The target is a YjbQ family protein from Pseudomonadota, possibly a single domain of it: MPHPSLSIEIPTPQHQALVPVTRQIQRAVEQLGLVDGVVHLIVQHTTCGLMINENADPDVCLDILRRLETLIPWHDSEDRHAEGNTAAHLRSILTGCTLTIPVEHTRLQLGTWQGIFLAEFDGPRTRRILATSISRAEEK

The starting design is an 80-residue minibinder: MKELADFLRNLKGLPGEYVYYIRFMYADKFEYYDDDEEYIFFLDKLFDRIDYNIEKYKDDEKLRKELEKLKEEIKEFLKK

Co-folded model of the target and the binder:
């Protein structure tokens, strides 16, 4: 299989959360046997996203969620979608649903203060991330 | 280091959202980094973060008590 993939299920704890998932992605890189290359990630949903963000100060995560609510309030009387969750869809679009992360020696090449987060905008739910390995070709 | 990461993830009785982020952010670090210098570095940073937030949020009694409890639970774990 030229680009093997692995599906990862992430339970999310509440209506809105930035869920740290670096461990799950690192384990997926190991399970895929990816030594050097990139891992491509996609959330297979329309109401959550993926991001790299600071992984040390919870205030950053809480500020981001508060600012997103201010910018895109959950309720808008002009929304037409019957489920009433257009805000979650829009926040997902702005966050993005994919990441591509370099891998060297089977390790995600993240900076010391970078973590991978699943951004939940309409939980609690079980969310699915598809991780695909893309190996670097090397001549030896 | 994985034992501390598992301890942080499985710790009960601390339901607050703020403490959730501290527990899971630092559990990720302890599992992701696996040498003794990184362990000591991030362990020091964890206690620094907790102590900073106890002072920063001293007037939020619920959060302050959760942070103090988290600190004591980690200290008790490390005695073993």
């Amino acid at each position: 299989m030229p680009h093997p993939s692995l599906s990862i299920e992430i339970p999310t704890p509440q209506h809105q959360a930035l869920v740290p998932v670096t461990r799950q992605i690192q384990r997926a890189v190991e399970q895929l046997g990816l030594v050097d290359g990139v891992v491509h990630l996609i959330v297979q949903h329309t109401t959550c996203g993926l991001m790299i963000n600071e992984n040390a100060d919870p205030d950053v995560c809480l500020d981001i969620l508060r600012r997103l609510e201010t910018l895109i309030p959950w309720h808008d009387s002009e929304d037409r979608h019957a489920e009433g969750n257009t805000a979650a869809h829009l926040r997902s679009i702005l966050t993005g649903c994919t990441l591509t992360i370099p891998v060297e020696h089977t390790r995600l090449q993240l900076g010391t203060w970078q973590g991978i987060f699943l951004a939940e905008f309409d939980g609690p739910r079980t969310r699915r991330i598809l991780a695909t390995s893309i190996s670097r070709a090397e001549e030896k | 280091m994985k034992e501390l990461a598992d301890f942080l993830r499985n710790l009960k009785g601390l339901p607050g959202e703020y403490v959730y982020y501290i527990r899971f952010m630092y559990a990720d670090k302890f599992e992701y980094y696996d040498d003794d210098e990184e362990y000591i570095f991030f362990l020091d940073k964890l206690f620094d973060r907790i102590d900073y937030n106890i002072e920063k949020y001293k007037d939020d009694e619920k959060l302050r008590k959760e942070l103090e409890k988290l600190k004591e639970e980690i200290k008790e774990f490390l005695k073993k």

Every structure and every effect on binding described here is a computational prediction, not a measurement.

Is binding to the target preserved in the R9G+F42M mutant? Yes, it is predicted to be essentially preserved. R9, in the binder's first helix, lies against the target's R23, bringing like charges together; glycine removes that charge and offers a backbone hydrogen bond instead. In the third helix, M42 keeps the phenylalanine's contact with the target's W113 but loses T112. The binder's D6 and D28 gain polar contacts too, yet there is no net benefit, and the starting sequence remains the working design.

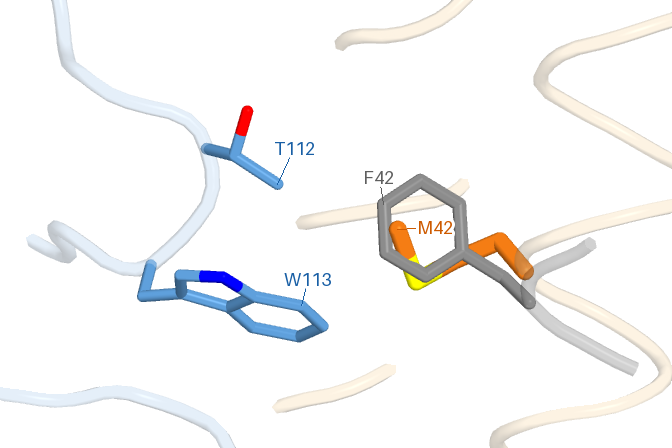
F42M beside the target's T112 and W113, with the old side chain in gray, the new one in orange and target residues in blue. Here and below, any dashes link polar atoms that lie close in one sampled model; the text follows the consensus of the predictions, so the two can differ.

Does E17V+Y26R favor binding or disfavor it? The prediction strongly disfavors it, and both changes are dropped. In the binder's second helix, E17 hydrogen-bonds to the target's Q14 and rests against L62, while Y26 only grazes the target's A56. The mutant cannot be placed reliably on the target, so its contacts are unknown. Valine is a poor helix former and arginine puts a charge where a ring was, but either change could be responsible.

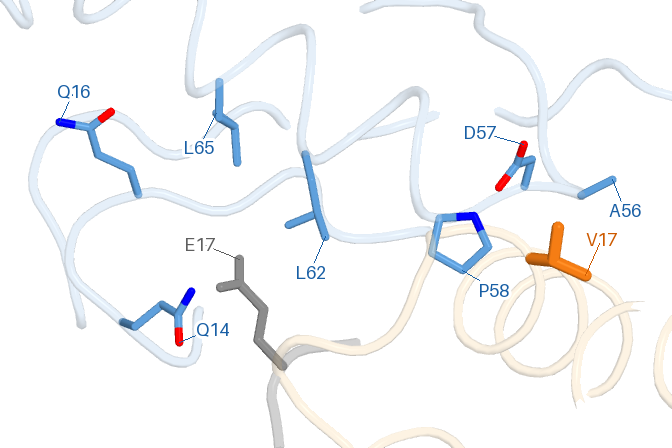
E17V, laid onto the earlier design's pose, near the target's Q14, P58 and L62.

What happens to affinity when M25L is introduced into the binder? Predicted affinity falls. M25 reaches from the second helix into a site formed by the target's N55, A56, D57, P58 and F117, and with leucine no dependable binding arrangement emerges. Both side chains are hydrophobic, so shape is the likely issue: slender, flexible methionine may fit where a shorter, branched chain cannot. M25 stays.

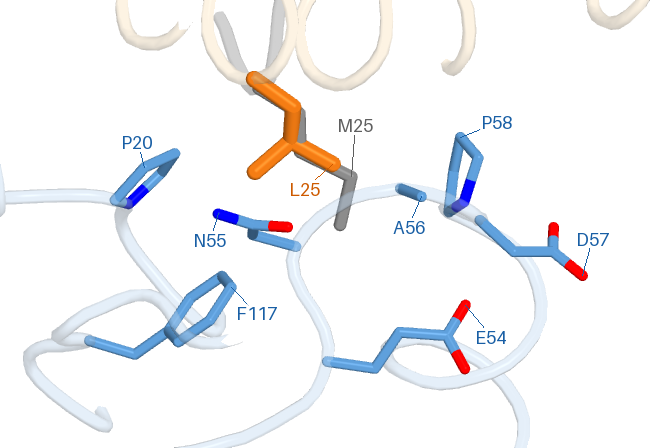
M25L among the target's N55, A56, D57, P58 and F117.

What is the likely effect of Y57R? Likely no real change in modelled binding. In the binder's third helix, tyrosine's hydrogen bond to the target's D59 becomes a salt bridge. However, the binder's Y18 loses its hydrogen bond to that same aspartate and K56 loses its salt bridge. The arginine seems to replace existing partners of D59 more than add to them, and it is not adopted.

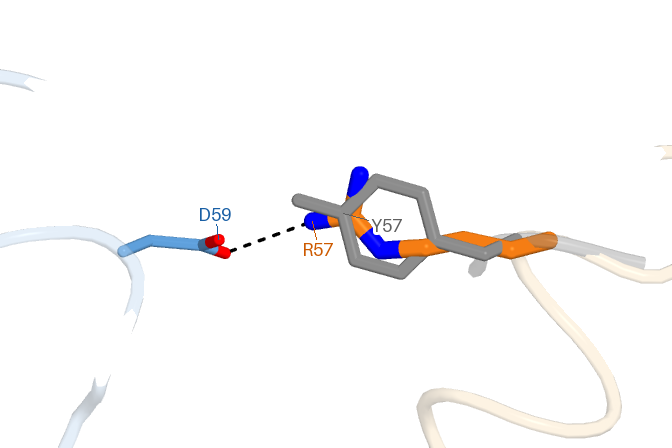
Y57R next to the target's D59.

How would R49Y change the interaction with the target? It would be expected to weaken it. R49, in the binder's third helix, lies along the target's D57, forms a salt bridge with it and hydrogen-bonds to the backbone of A56. The tyrosine mutant has no well-defined position on the target and is discarded. A broad, stiff ring may be hard to accommodate beside this loop, where a flexible polar chain can adapt.

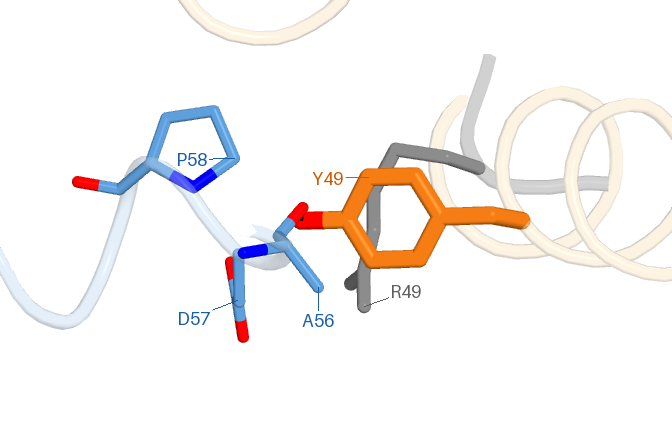
R49Y by the target's A56, D57 and P58.

Does the R49H mutant gain or lose affinity relative to the working design? It is predicted to lose affinity. Histidine is smaller than tyrosine and can form hydrogen bonds, but again the model finds no convincing complex to replace the one in which arginine meets the target's A56 and D57. Polarity alone appears insufficient when it comes on a short, rigid side chain. R49 is retained.

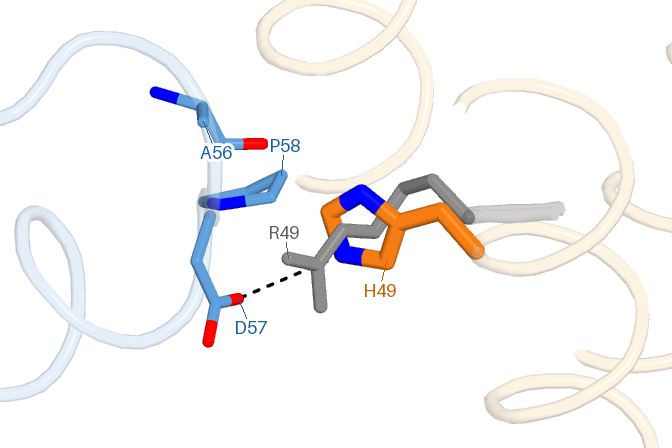
R49H facing the target's A56, D57 and P58.

Is binding preserved in the F24L+R49F mutant? No, predicted binding is reduced, and neither change is kept. The binder's F24, in the second helix, covers the target's P20, a favorable pairing of an aromatic ring with proline. Leucine removes that ring, while phenylalanine at 49 has no polar group for the target's A56 backbone or D57. The mutant's placement is uncertain. The earlier rings at 49 suggest that R49F could suffice to explain the loss, leaving the effect of F24L unknown.

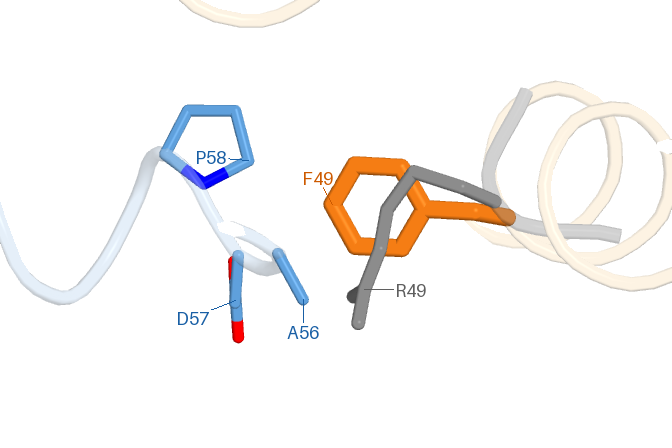
R49F alongside the target's A56, D57 and P58.

Does Y33M favor binding or disfavor it? Neither, it seems from the prediction. Y33 sits in the loop after the binder's second helix and only brushes the target's R107, G111 and T112; methionine makes no lasting contact at all. The neighboring Y32 also loses its hydrogen bond to the backbone of the target's L108. This edge of the interface apparently contributes little, and the working design is unchanged.

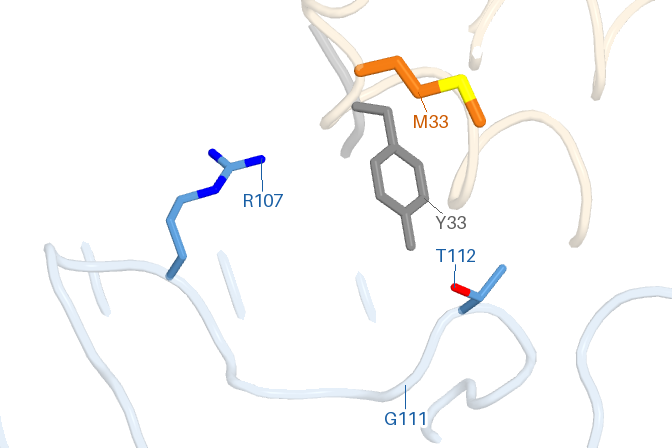
Y33M near the target's R107, G111 and T112.

What happens to affinity when Y20W is introduced? Computed affinity rises. Tyrosine at this second-helix position scarcely reaches the target's P13, V19 and P20, whereas tryptophan settles against them. Its larger ring system plausibly fills a gap over this nonpolar patch. The binder's D28 also gains contact with the target's P20 and a hydrogen bond to T22. The Y20W mutant becomes the working design.

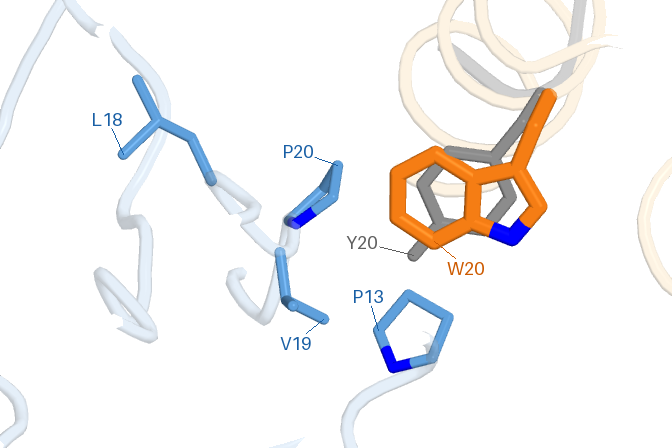
Y20W with the target's P13, L18, V19 and P20.

What is the likely effect of D28N? Likely a large loss in predicted binding. In the working design, D28 of the second helix hydrogen-bonds to the target's T22 side chain and to the backbone of T22 and R23, at the start of a target helix. Exposed backbone NH groups at such a site suit a negatively charged acceptor. Asparagine is nearly the same size but is neutral and swaps an acceptor for a donor, which may explain why no credible complex is found. D28 stays.

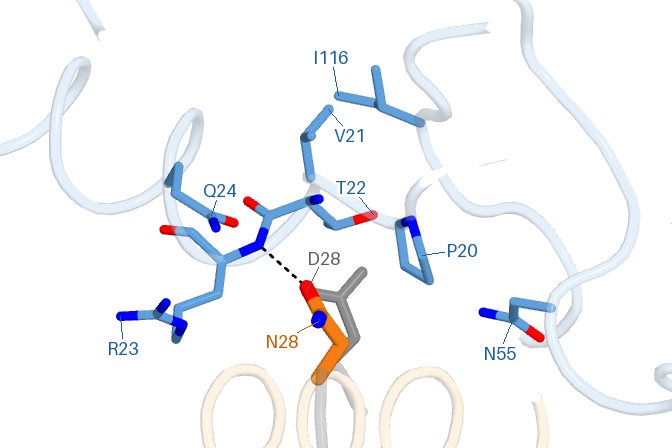
D28N by the target's P20, V21, T22 and R23.

How would Y32V change the interaction? It is predicted to strengthen it. At the end of the binder's second helix, Y32 touches the target's T22, Q26, R107 and L108 and hydrogen-bonds to the L108 backbone. Valine gives up that bond, sits against T22 and R23, and keeps the binder's backbone hydrogen bond to R107. A compact side chain may let the helix seat more comfortably, and the binder's K2 is no longer near the like-charged target R27, but the contacts do not clearly explain the gain. Y32V joins Y20W in the working design.

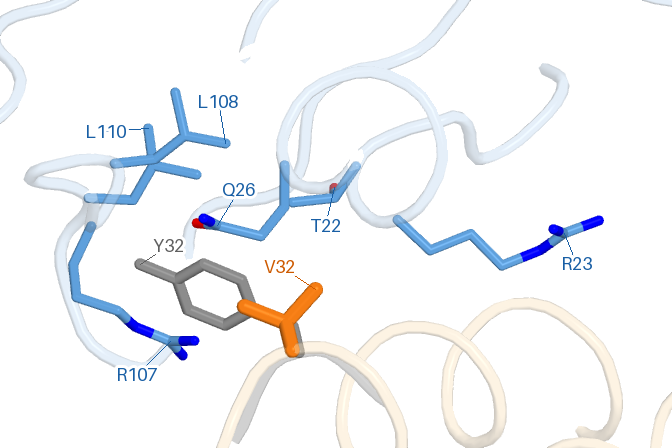
Y32V among the target's T22, R23, Q26, R107 and L108.

Does the E31D+V32Y mutant gain or lose affinity? It loses affinity in the model. Shortening the binder's E31 to aspartate moves its salt bridge from the target's R27 to R23, and the restored tyrosine regains its hydrogen bond to the target's L108 backbone. The loss agrees with the preference just seen for valine at 32, although E31D may contribute as well. Both changes are set aside.

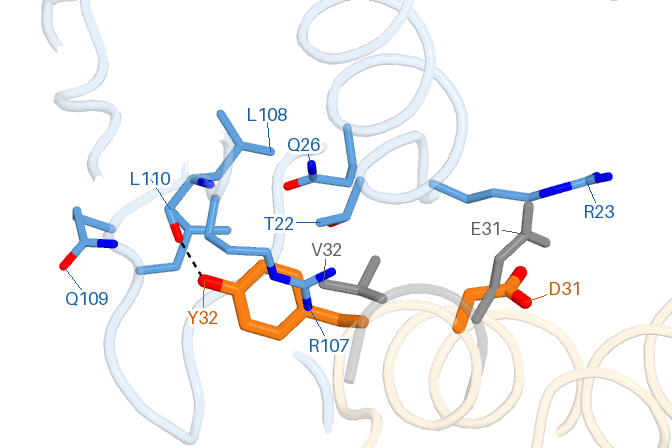
E31D+V32Y near the target's T22, R23, R107 and L108.

Is binding preserved in the R49Q mutant? Yes, the prediction is essentially unchanged. Glutamine still lies against the target's D57, but without arginine's salt bridge or its hydrogen bond to the A56 backbone. Those bonds therefore look dispensable, and the trouble with tyrosine and histidine more probably comes from ring shape than from lost charge. With no gain on offer, the working design keeps R49.

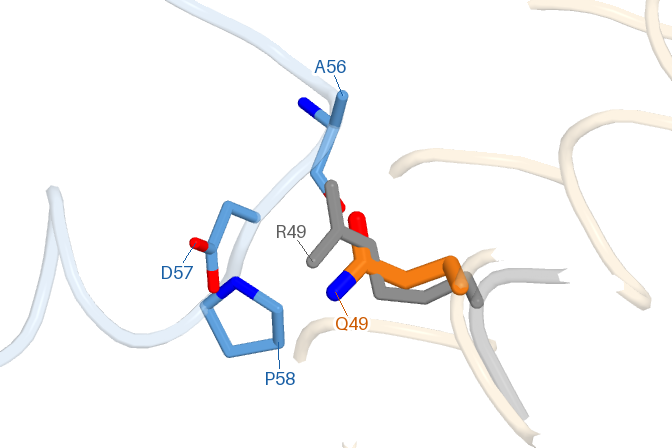
R49Q beside the target's A56, D57 and P58.

Does R9V+E31M favor binding or disfavor it? The prediction favors it. The binder's R9 sits near the target's positively charged R23 and R27; valine keeps the contact with R23 without the repulsion. M31 gives up glutamate's salt bridge to R27 and lies against the target's R23 and Q26, whose side chains have nonpolar stems. The binder's F24 also reaches R23, and D28 adds a hydrogen bond to the target's V21 backbone. Nonpolar cover may suit this target helix, though the credit cannot be divided between the changes. Both enter the working design.

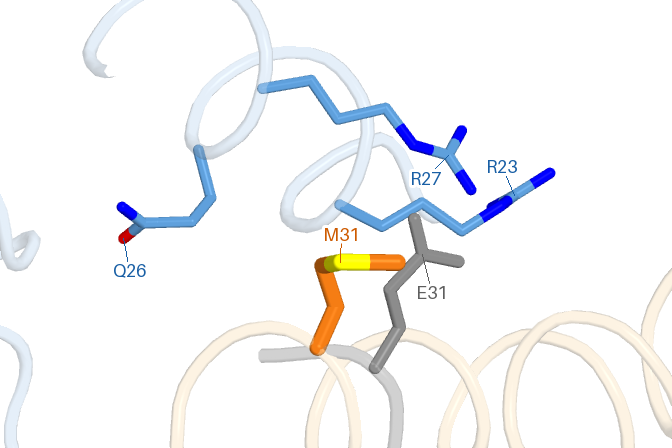
E31M against the target's R23, Q26 and R27.

What happens to affinity when K45V is introduced? Predicted affinity holds steady. Lysine and valine at this third-helix position both touch the target's W113, suggesting that a hydrocarbon surface is enough and the charge is unimportant. Some nearby contacts lapse, including that of the binder's K29 with W113, at no evident cost. K45V is not carried forward.

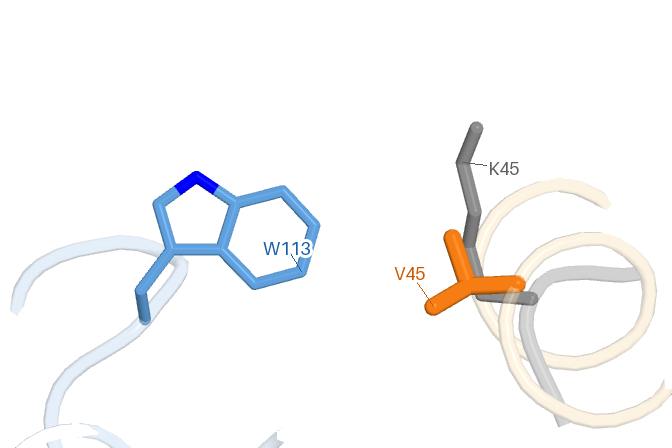
K45V next to the target's W113.

What is the likely effect of E17M+R49Q? Likely no real change in computed binding. The binder's M17 exchanges glutamate's hydrogen bond to the target's Q14 for nonpolar contact with P13 and Q14. Q49 only skims the target's A56, D57 and P58, again suggesting that arginine's bonds there are optional. The working design stays as it is.

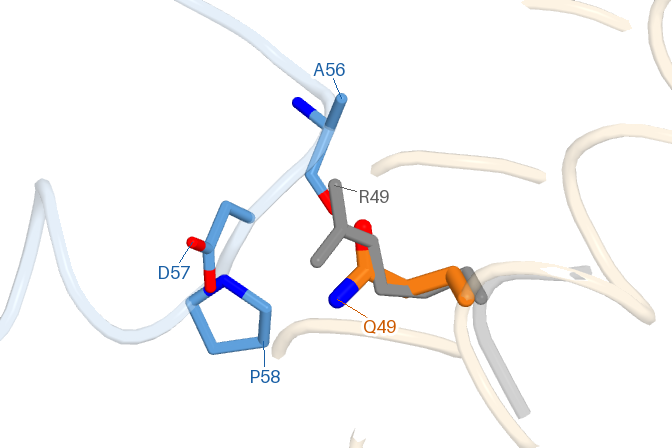
R49Q near the target's A56, D57 and P58.

How would K29L+Y57K change the interaction? It would be expected to weaken it greatly, so the pair is rejected. K29, in the binder's second helix, hydrogen-bonds to both the side chain and backbone of the target's N55 and touches W113; leucine merely rests against N55. K57 forms a salt bridge with the target's D59, while the binder's Y18 loses hold of that residue. Since Y57R made a similar exchange harmlessly, the lost N55 bonds are the likelier cause, but K29L is not tested alone.

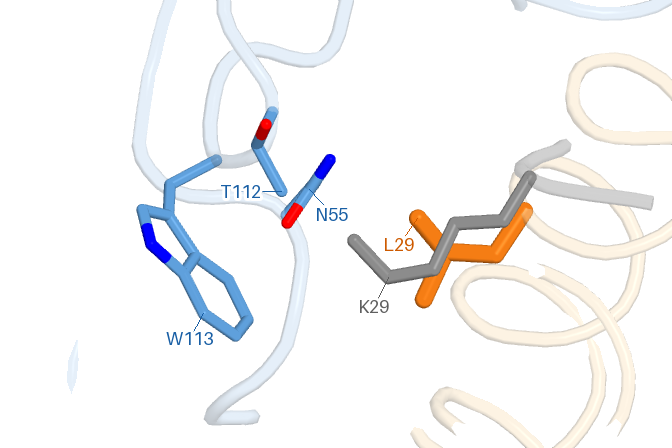
K29L by the target's N55, T112 and W113.

Does the K2H mutant gain or lose affinity? Neither, according to the prediction. K2, at the start of the binder's first helix, forms a salt bridge with the target's E30, and histidine has no persistent contact. A charge pair at the rim is probably worth little because water competes for both partners. K2 remains.

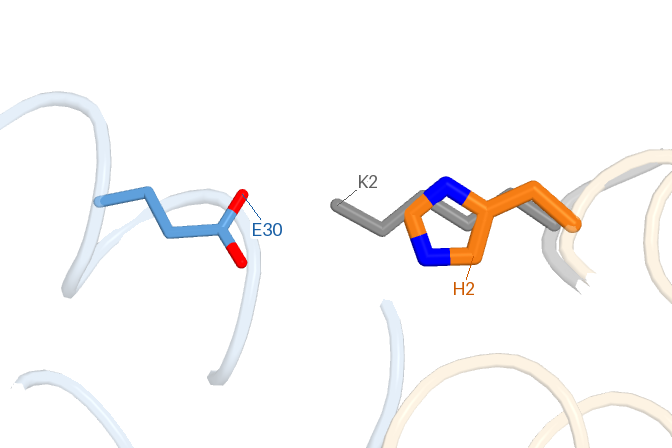
K2H near the target's E30.

Is binding preserved with E17M alone? Yes, predicted binding is about the same, and the change is not adopted. Methionine again lies against the target's P13 and Q14 in place of glutamate's hydrogen bond. That bond thus seems unnecessary, so its loss is unlikely to account for the large drop with E17V+Y26R. Valine's shape or the arginine at 26 is a better candidate.

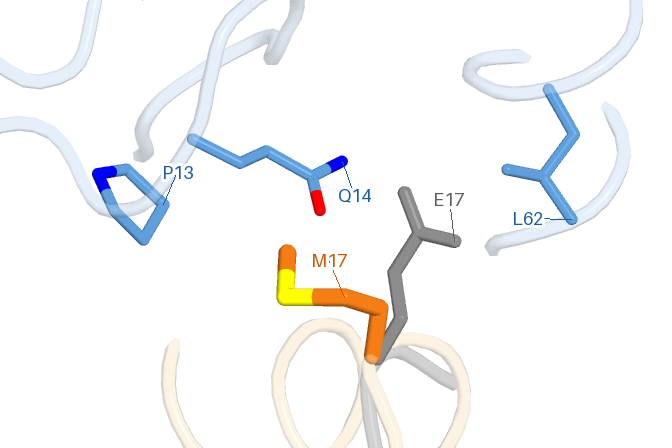
E17M with the target's P13, Q14 and L62.

The best design carries R9V+Y20W+E31M+Y32V and is predicted to bind far better than the starting design, with a confidently modelled interface: MKELADFLVNLKGLPGEYVWYIRFMYADKFMVYDDDEEYIFFLDKLFDRIDYNIEKYKDDEKLRKELEKLKEEIKEFLKK

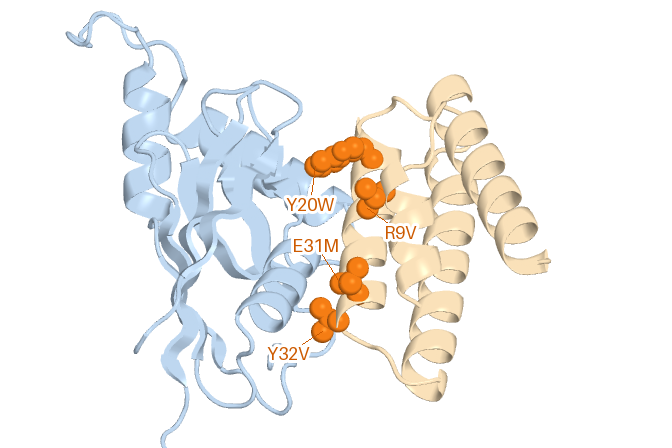
The whole final complex, with the target in pale blue, the binder in pale orange and the side chains that differ from the start as orange spheres.

The predictions favor a binder whose second helix carries the interface. They call for a large aromatic at 20 over the target's P13, V19 and P20, flexible methionine at 25 between the target's N55–P58 stretch and F117, and aspartate at 28 to cap the target helix at T22 and R23. Lysine at 29, bonded to the target's N55, probably matters too. Small valine is preferred to tyrosine at 32, and nonpolar residues at 9 and 31, tested together, suit the surface around the target's R23. The binder's Y18 and Y21 lie against the target's P58, and F41 and F42 against W113, although none of these is changed on its own.

Position 49 suits a flexible polar chain such as arginine or glutamine, while the changes tried singly at 2, 17, 33, 45 and 57 make little predicted difference. The models argue against rings at 49, leucine at 25, asparagine at 28, and the pairs E17V+Y26R and K29L+Y57K. Overall, they favor close shape fit and well-placed hydrogen bonds at the center of the interface over additional salt bridges around its edge.